# Mutations in a minibinder against an ESAT-6-like protein

The target was an ESAT-6-like protein from Bacilli.

Target sequence: MSGQIRMSPAELRDRSKTYGRKGQDIEQILRELEQLQEQLRGEWEGEAFRKFDDQFQQLKPKVTDFSNLMHQIEQQLSKTATAVEENDAALSRNFGLN

Starting binder sequence: MSKEEEEEQLEAGLKIAQKNGELADEAIDIALELIEAFKNGDPDSIMEATPDAFDRLFKIFDSQ

Computed backbone of the complex, before any changes:
Amino acid sequence: MSGQIRMSPAELRDRSKTYGRKGQDIEQILRELEQLQEQLRGEWEGEAFRKFDDQFQQLKPKVTDFSNLMHQIEQQLSKTATAVEENDAALSRNFGLN
Amino acid sequence: MSKEEEEEQLEAGLKIAQKNGELADEAIDIALELIEAFKNGDPDSIMEATPDAFDRLFKIFDSQ
Repeated sequence: MSGQIRMSPAELRDRSKTYGRKGQDIEQILRELEQLQEQLRGEWEGEAFRKFDDQFQQLKPKVTDFSNLMHQIEQQLSKTATAVEENDAALSRNFGLN
Repeated sequence: MSKEEEEEQLEAGLKIAQKNGELADEAIDIALELIEAFKNGDPDSIMEATPDAFDRLFKIFDSQ
């Protein structure tokens, strides 16, 4: 093939699925960290642990936002694949992040 | 919008998606190391390793 290789709808959908998996992996990791943190809270005491726990509570919403970003990218790539199949005119609107 | 501009916007969007995917992979790796330390380490080892992991994760998530 000469020139640039353009992504097919199938390639866009395959990439879309990898972002969905990343989002799910992040969510599962957060659940596991929460469980481990709760176990440590029951076993450990003191100011060092409270400081550690405070940082973990600050991290949790950032992890959730990043997981949501992965799902948003999944949705955008899936919509782009459909737009490529049907009409190029919708393509730039999908990547406008609206 | 011209066809060339549409292709440029698609390429830009794909690069942003790829960058965020790489950041996600890095964050997943750091978090898995932390989980492993929690499961296998003693309290002192966990408390020593965890601030570095949290700092790295905060940097990733603030860079998006």

All structures and binding changes were computed by a model that scored predicted interfaces, and none was measured.

1. Asn20Leu, in the binder's first helix, was inferior by the score to the starting design, the initial template. Both side chains lay against target Leu69 and Ile73, so the hydrophobic leucine found no new partner. Farther along, binder Ile35 lost target Ile29, and binder Lys39 lost its salt bridge to target Glu32.

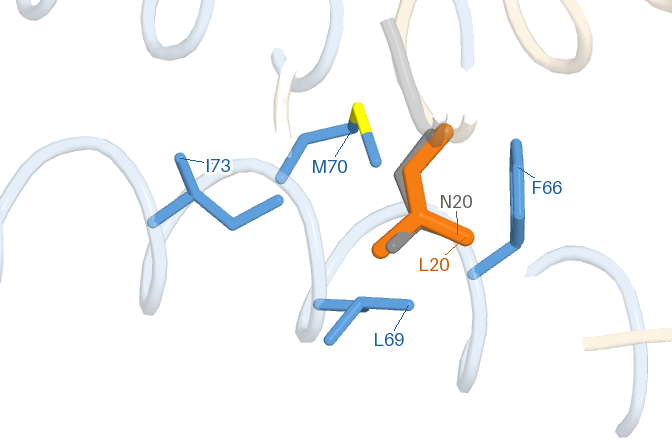
Asn20Leu near target Phe66, Leu69, Met70 and Ile73, with the old side chain gray, the new one orange and target residues blue. Here and below, any dashes link polar atoms that lie close in one sampled model; a bond that most other predictions lack is treated as absent in the text.

2. Glu4Phe left predicted affinity about the same. Neither residue, near the start of the first helix, made steady contact with the target. The template was retained.

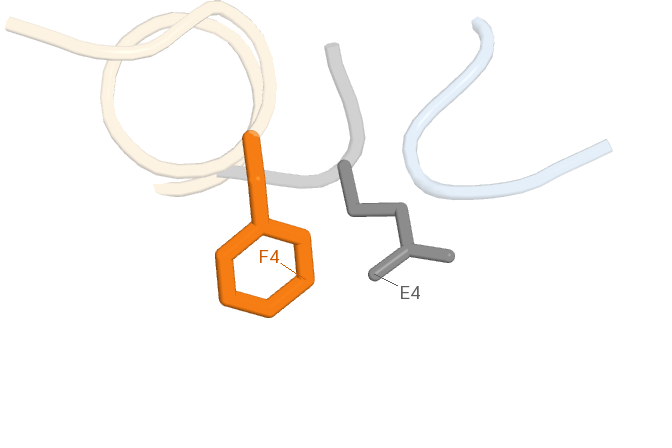
Glu4Phe, with no target residue close enough to draw.

3. Phe61Ile, in the second helix, scored level with the template and was not kept. Isoleucine still met target Lys62, Val63 and Phe66 but no longer reached Leu59, while binder Ile28 gained target Lys22. An aromatic ring appeared dispensable here.

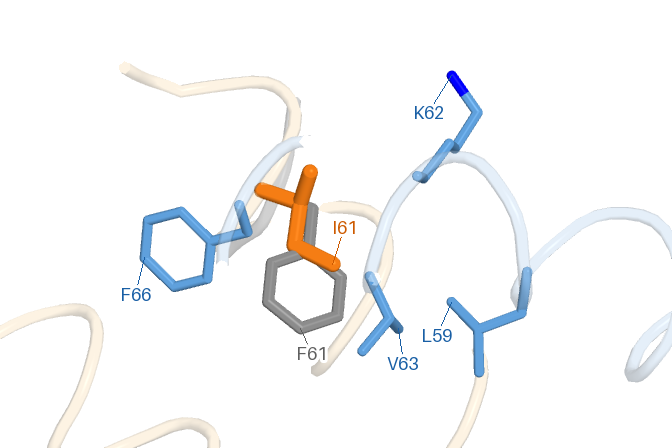
Phe61Ile beside target Leu59, Lys62, Val63 and Phe66.

4. Computed binding held steady with Pro51Lys, and the template stayed. Neither residue at this second-helix position engaged the target consistently. New contacts from binder Ala17 to target Ile73 and binder Leu23 to target Phe66 came with loss of the Lys39 salt bridge.

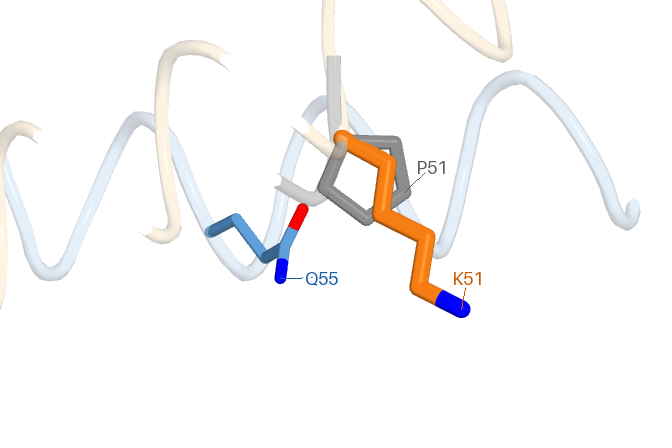
Pro51Lys near target Gln55.

5. Predicted affinity fell with Asp25Asn. The first-helix aspartate had formed a salt bridge with target Lys22, whereas the neutral amide offered only a hydrogen bond. Weaker electrostatic attraction probably contributed, although binder Ile35 also lost target Ile29.

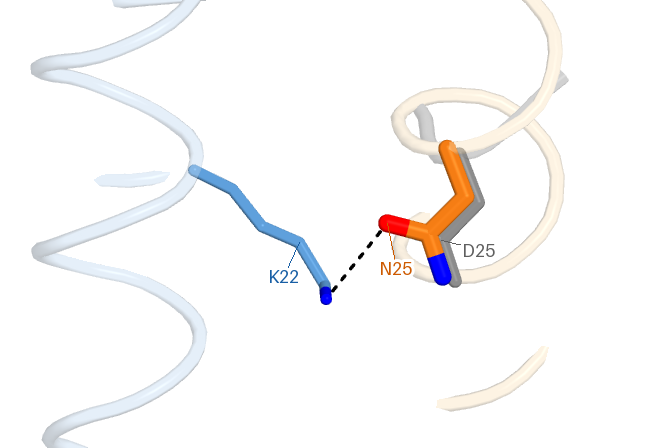
Asp25Asn opposite target Lys22.

6. Phe38Ile was superior by the score and became the template. Late in the first helix, isoleucine met the same target residues as phenylalanine: Leu36, Leu40 and Phe52. The smaller, branched side chain may have fitted this hydrophobic patch more comfortably, but the contacts alone did not explain the gain.

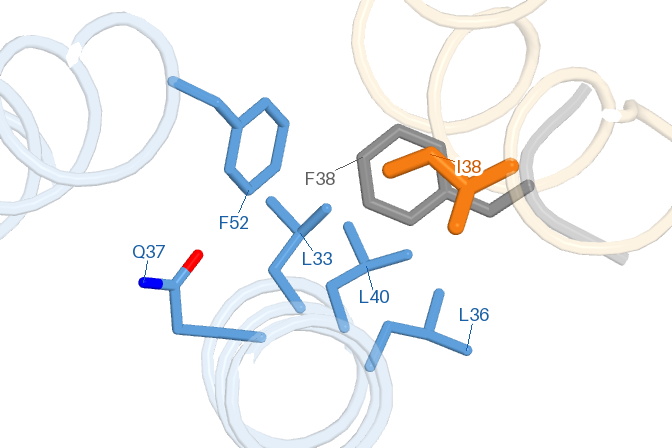
Phe38Ile among target Leu33, Leu36, Gln37, Leu40 and Phe52.

7. Glu4Phe, now added to Phe38Ile, raised computed binding and was carried forward. The glutamate had no stable partner, and the ring only grazed target Met1 and Ser2. Such marginal contact was a weak explanation, particularly as the same mutation had been neutral earlier.

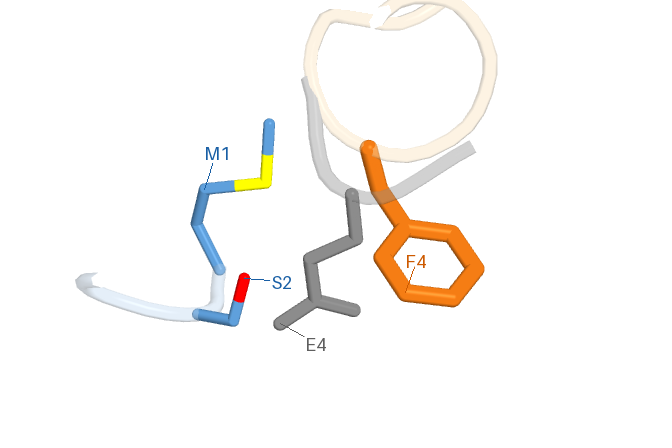
Glu4Phe near target Met1 and Ser2.

8. On the Glu4Phe+Phe38Ile template, Asn20Leu lowered predicted affinity and was dropped. Asparagine touched target Leu69, and leucine reached Ile73 as well. The added hydrophobic contact would ordinarily seem favorable, leaving the decline unexplained.

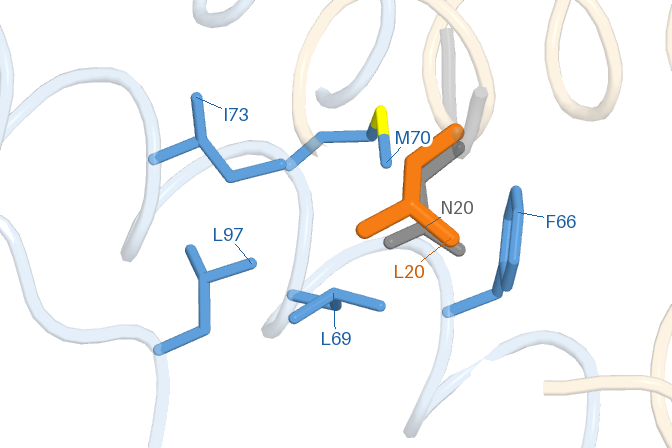
Asn20Leu with target Phe66, Leu69, Met70, Ile73 and Leu97.

9. Computed binding went down with Asp25Glu, although the salt bridge to target Lys22 survived. Glutamate is longer and more flexible than aspartate. Together with the asparagine mutant, this suggested that both negative charge and short reach mattered, so Asp25 remained.

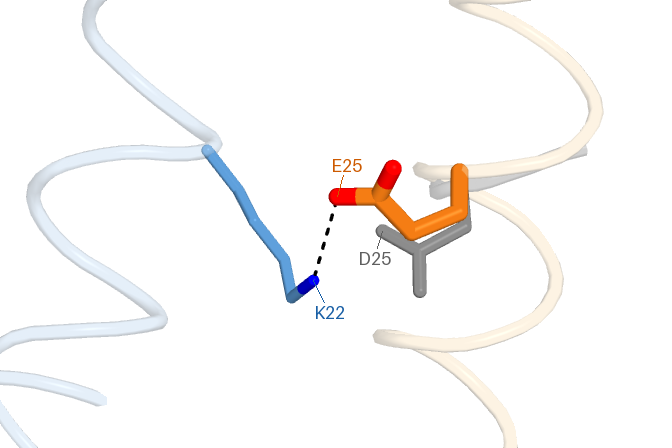
Asp25Glu facing target Lys22.

10. The Leu34His mutant was inferior to the template by the score. Leucine in the first helix had rested against target Leu33, which histidine merely brushed. Binder Ala31 also lost target Ile29, and binder Ile38 lost target Phe52. The polar ring probably loosened this hydrophobic stretch.

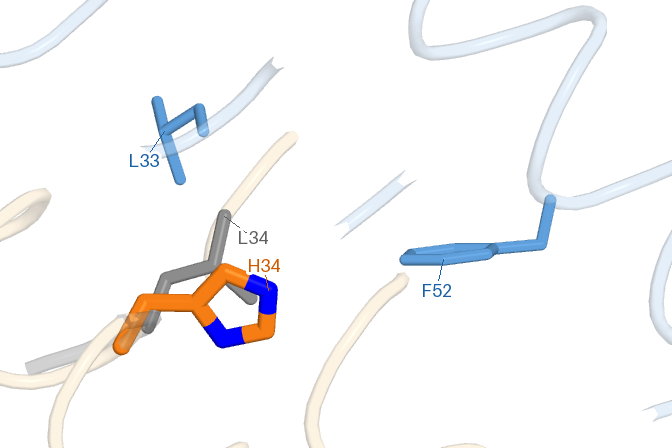
Leu34His near target Leu33 and Phe52.

11. Ile35Arg made no appreciable difference to predicted affinity and was set aside. The first-helix isoleucine had touched target Ile29, Glu32, Leu33 and Leu36. Arginine kept only Glu32 and Leu33, forming a salt bridge with Glu32 while binder Lys39 lost its own. Elsewhere, binder Ile28, Ile46 and Phe58 gained target Lys22, Leu40 and Gln55, respectively, and binder Ala24 lost target Met70. These exchanges may have cancelled out.

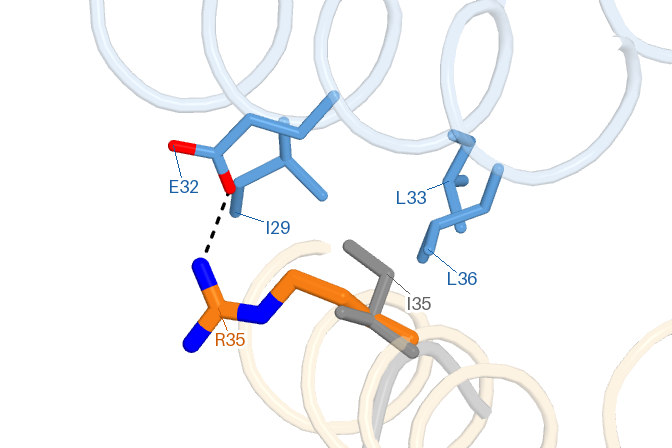
Ile35Arg beside target Ile29, Glu32, Leu33 and Leu36.

12. With Leu10Phe, computed binding was essentially unchanged, as was the template. Leucine, early in the first helix, had only skimmed target Thr80, whereas the ring settled against Ile5, Met7, Leu12 and Thr80. Binder Glu7 gained contact with target Gln4, including a hydrogen bond to its backbone, but binder Leu14 lost target Met7. The ring may partly have replaced existing packing.

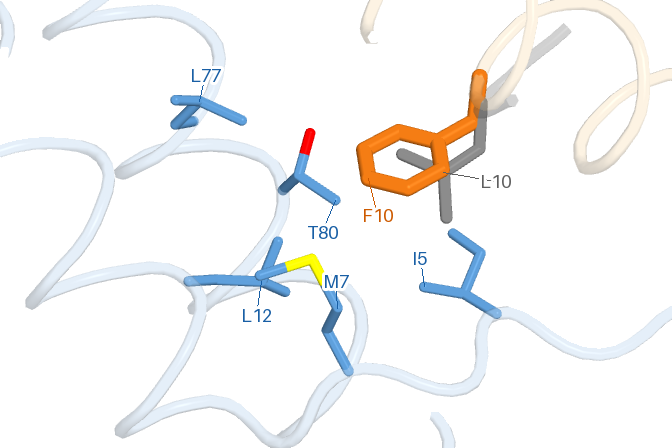
Leu10Phe among target Ile5, Met7, Leu12, Leu77 and Thr80.

13. Lys3Leu scored about the same as the template and was not adopted. It removed a positive charge near target Arg6, but the leucine found no lasting partner. Any repulsion at this tip of the first helix was probably minor.

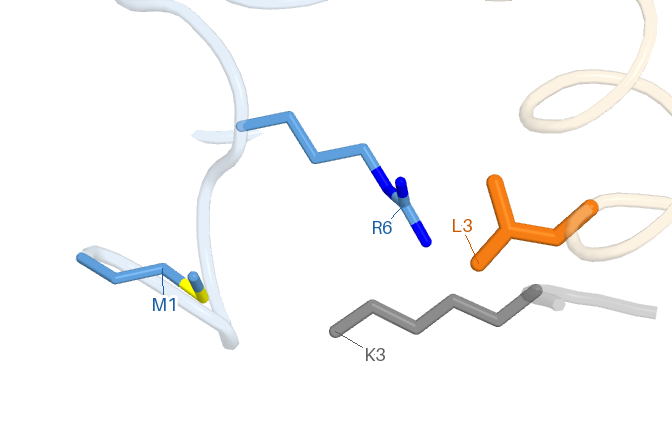
Lys3Leu near target Met1 and Arg6.

14. Predicted affinity rose with Ala31Leu, which joined the template. Alanine, in the first helix, had touched only target Ile29, while leucine extended to Val63 too. Binder Asn20 also gained target Ile73, and binder Ile46 gained target Phe52. The larger side chain plausibly filled spare hydrophobic space between the target's helices.

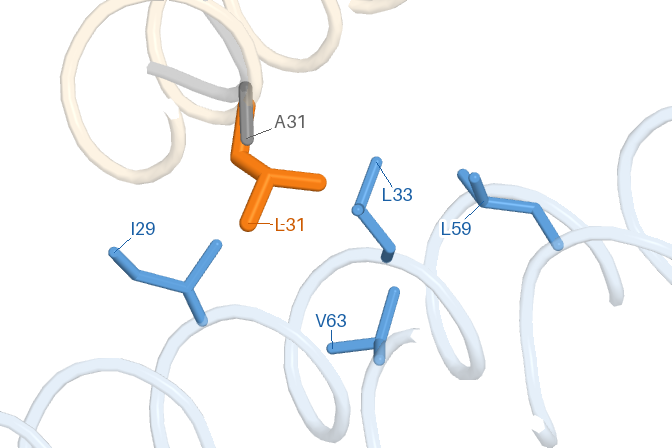
Ala31Leu among target Ile29, Leu33, Leu59 and Val63.

15. Leu10Tyr had no clear effect on computed binding and was not kept. Leucine had made glancing contact with target Ile5 and Thr80. Tyrosine lay against Arg6 and Thr80 and hydrogen-bonded to the Met7 backbone. As with phenylalanine, closer contact near the target's N-terminus brought no predicted benefit.

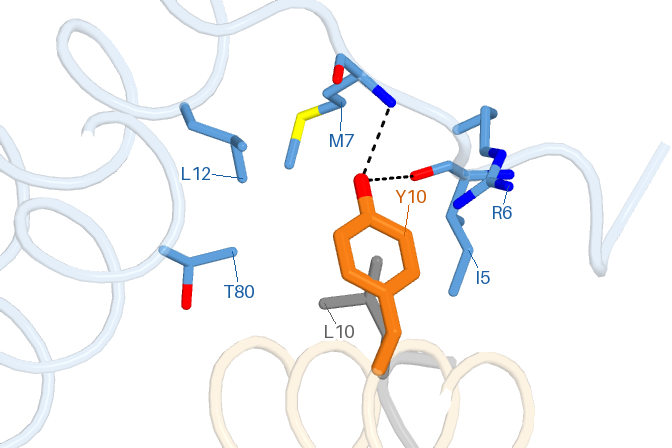
Leu10Tyr with target Ile5, Arg6, Met7, Leu12 and Thr80.

16. The Pro43Arg mutant was comparable to the template by the score and was passed over. Both residues, at the start of the second helix, met Trp44 in a target loop, suggesting that this contact did not require proline. Binder Ala24 lost its contact with target Lys22.

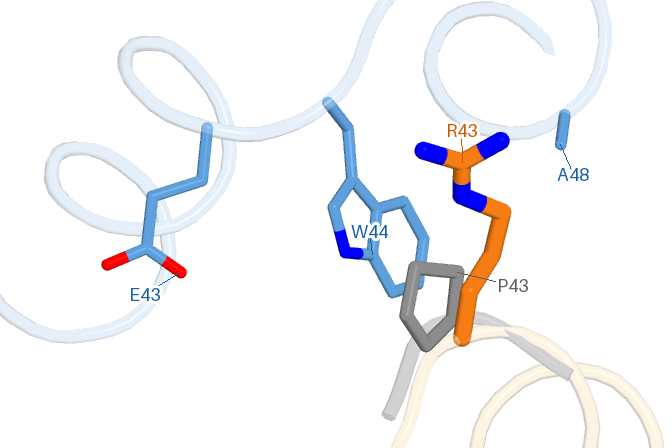
Pro43Arg near target Glu43, Trp44 and Ala48.

17. Predicted affinity hardly moved with Asp42Ser, so the template stood. Neither side chain, in the loop between the binder's helices, had a steady target partner. Contact with target Leu33 passed from binder Leu34 to Leu31.

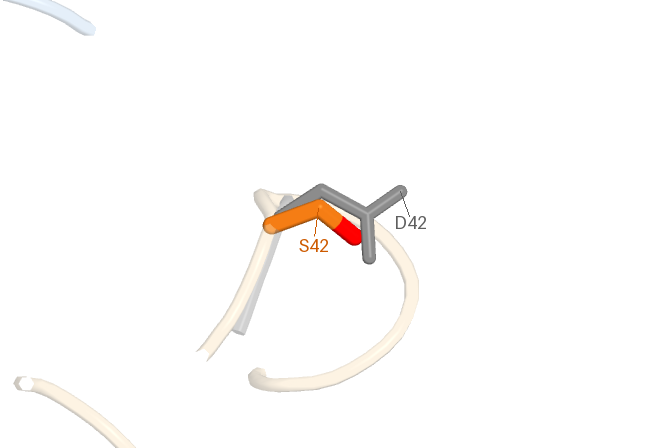
Asp42Ser, with no target residue near enough to show.

18. Asn20Leu, on the template containing Leu31, left computed binding about level and was not retained. Both residues touched target Leu69 and Ile73. Contact with target Lys22 shifted from binder Ala24 to Ile28, and binder Ile35 gained target Ile29. The earlier penalty thus seemed to depend on the surrounding design.

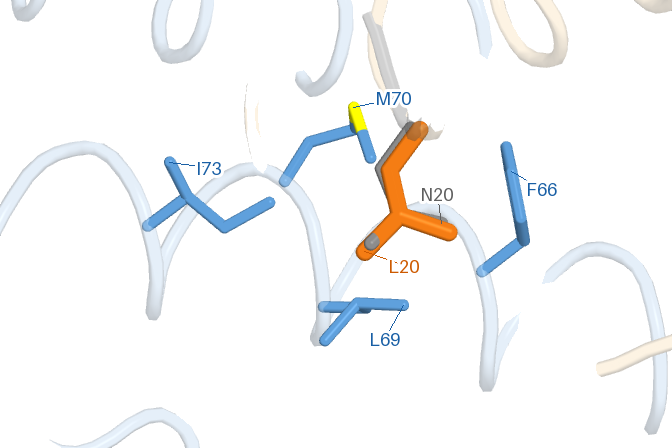
Asn20Leu beside target Phe66, Leu69, Met70 and Ile73.

The best design was Glu4Phe+Ala31Leu+Phe38Ile. It was far superior to the starting design by the score, and its interface was predicted with confidence.

Final binder sequence: MSKFEEEEQLEAGLKIAQKNGELADEAIDILLELIEAIKNGDPDSIMEATPDAFDRLFKIFDSQ

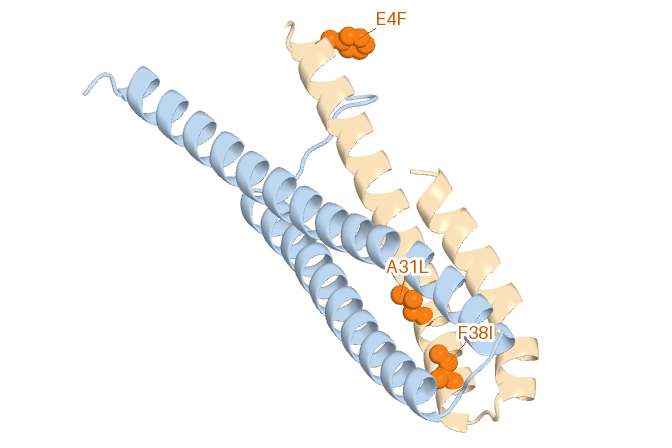
The final complex, with the target pale blue, the binder pale orange and side chains that differ from the start as orange spheres.

Overall, the predictions favored a binder that covered the target's hydrophobic helical face with well-fitted nonpolar side chains. In the binder's first helix, this meant leucine at 31 to span target Ile29 and Val63, leucine over histidine at 34 against Leu33, and isoleucine over phenylalanine at 38 against Leu36, Leu40 and Phe52. In the second helix, Ile46, Met47, Phe54, Phe58 and Phe61 covered the target surface from Trp44 to Phe66. Of these, only position 61 was varied, and it tolerated isoleucine.

Among polar contacts, the predictions favored a short acidic side chain at binder position 25, opposite target Lys22. The final model also retained untested salt bridges from binder Lys39 to target Glu32 and binder Asp62 to target Lys62. Phenylalanine at binder position 4 helped only on the Phe38Ile template, for unclear reasons, and aromatic residues at 10 added contact without predicted gain. The substitutions to avoid, by these predictions, were asparagine or glutamate at 25, histidine at 34, and leucine at 20, which was at best neutral.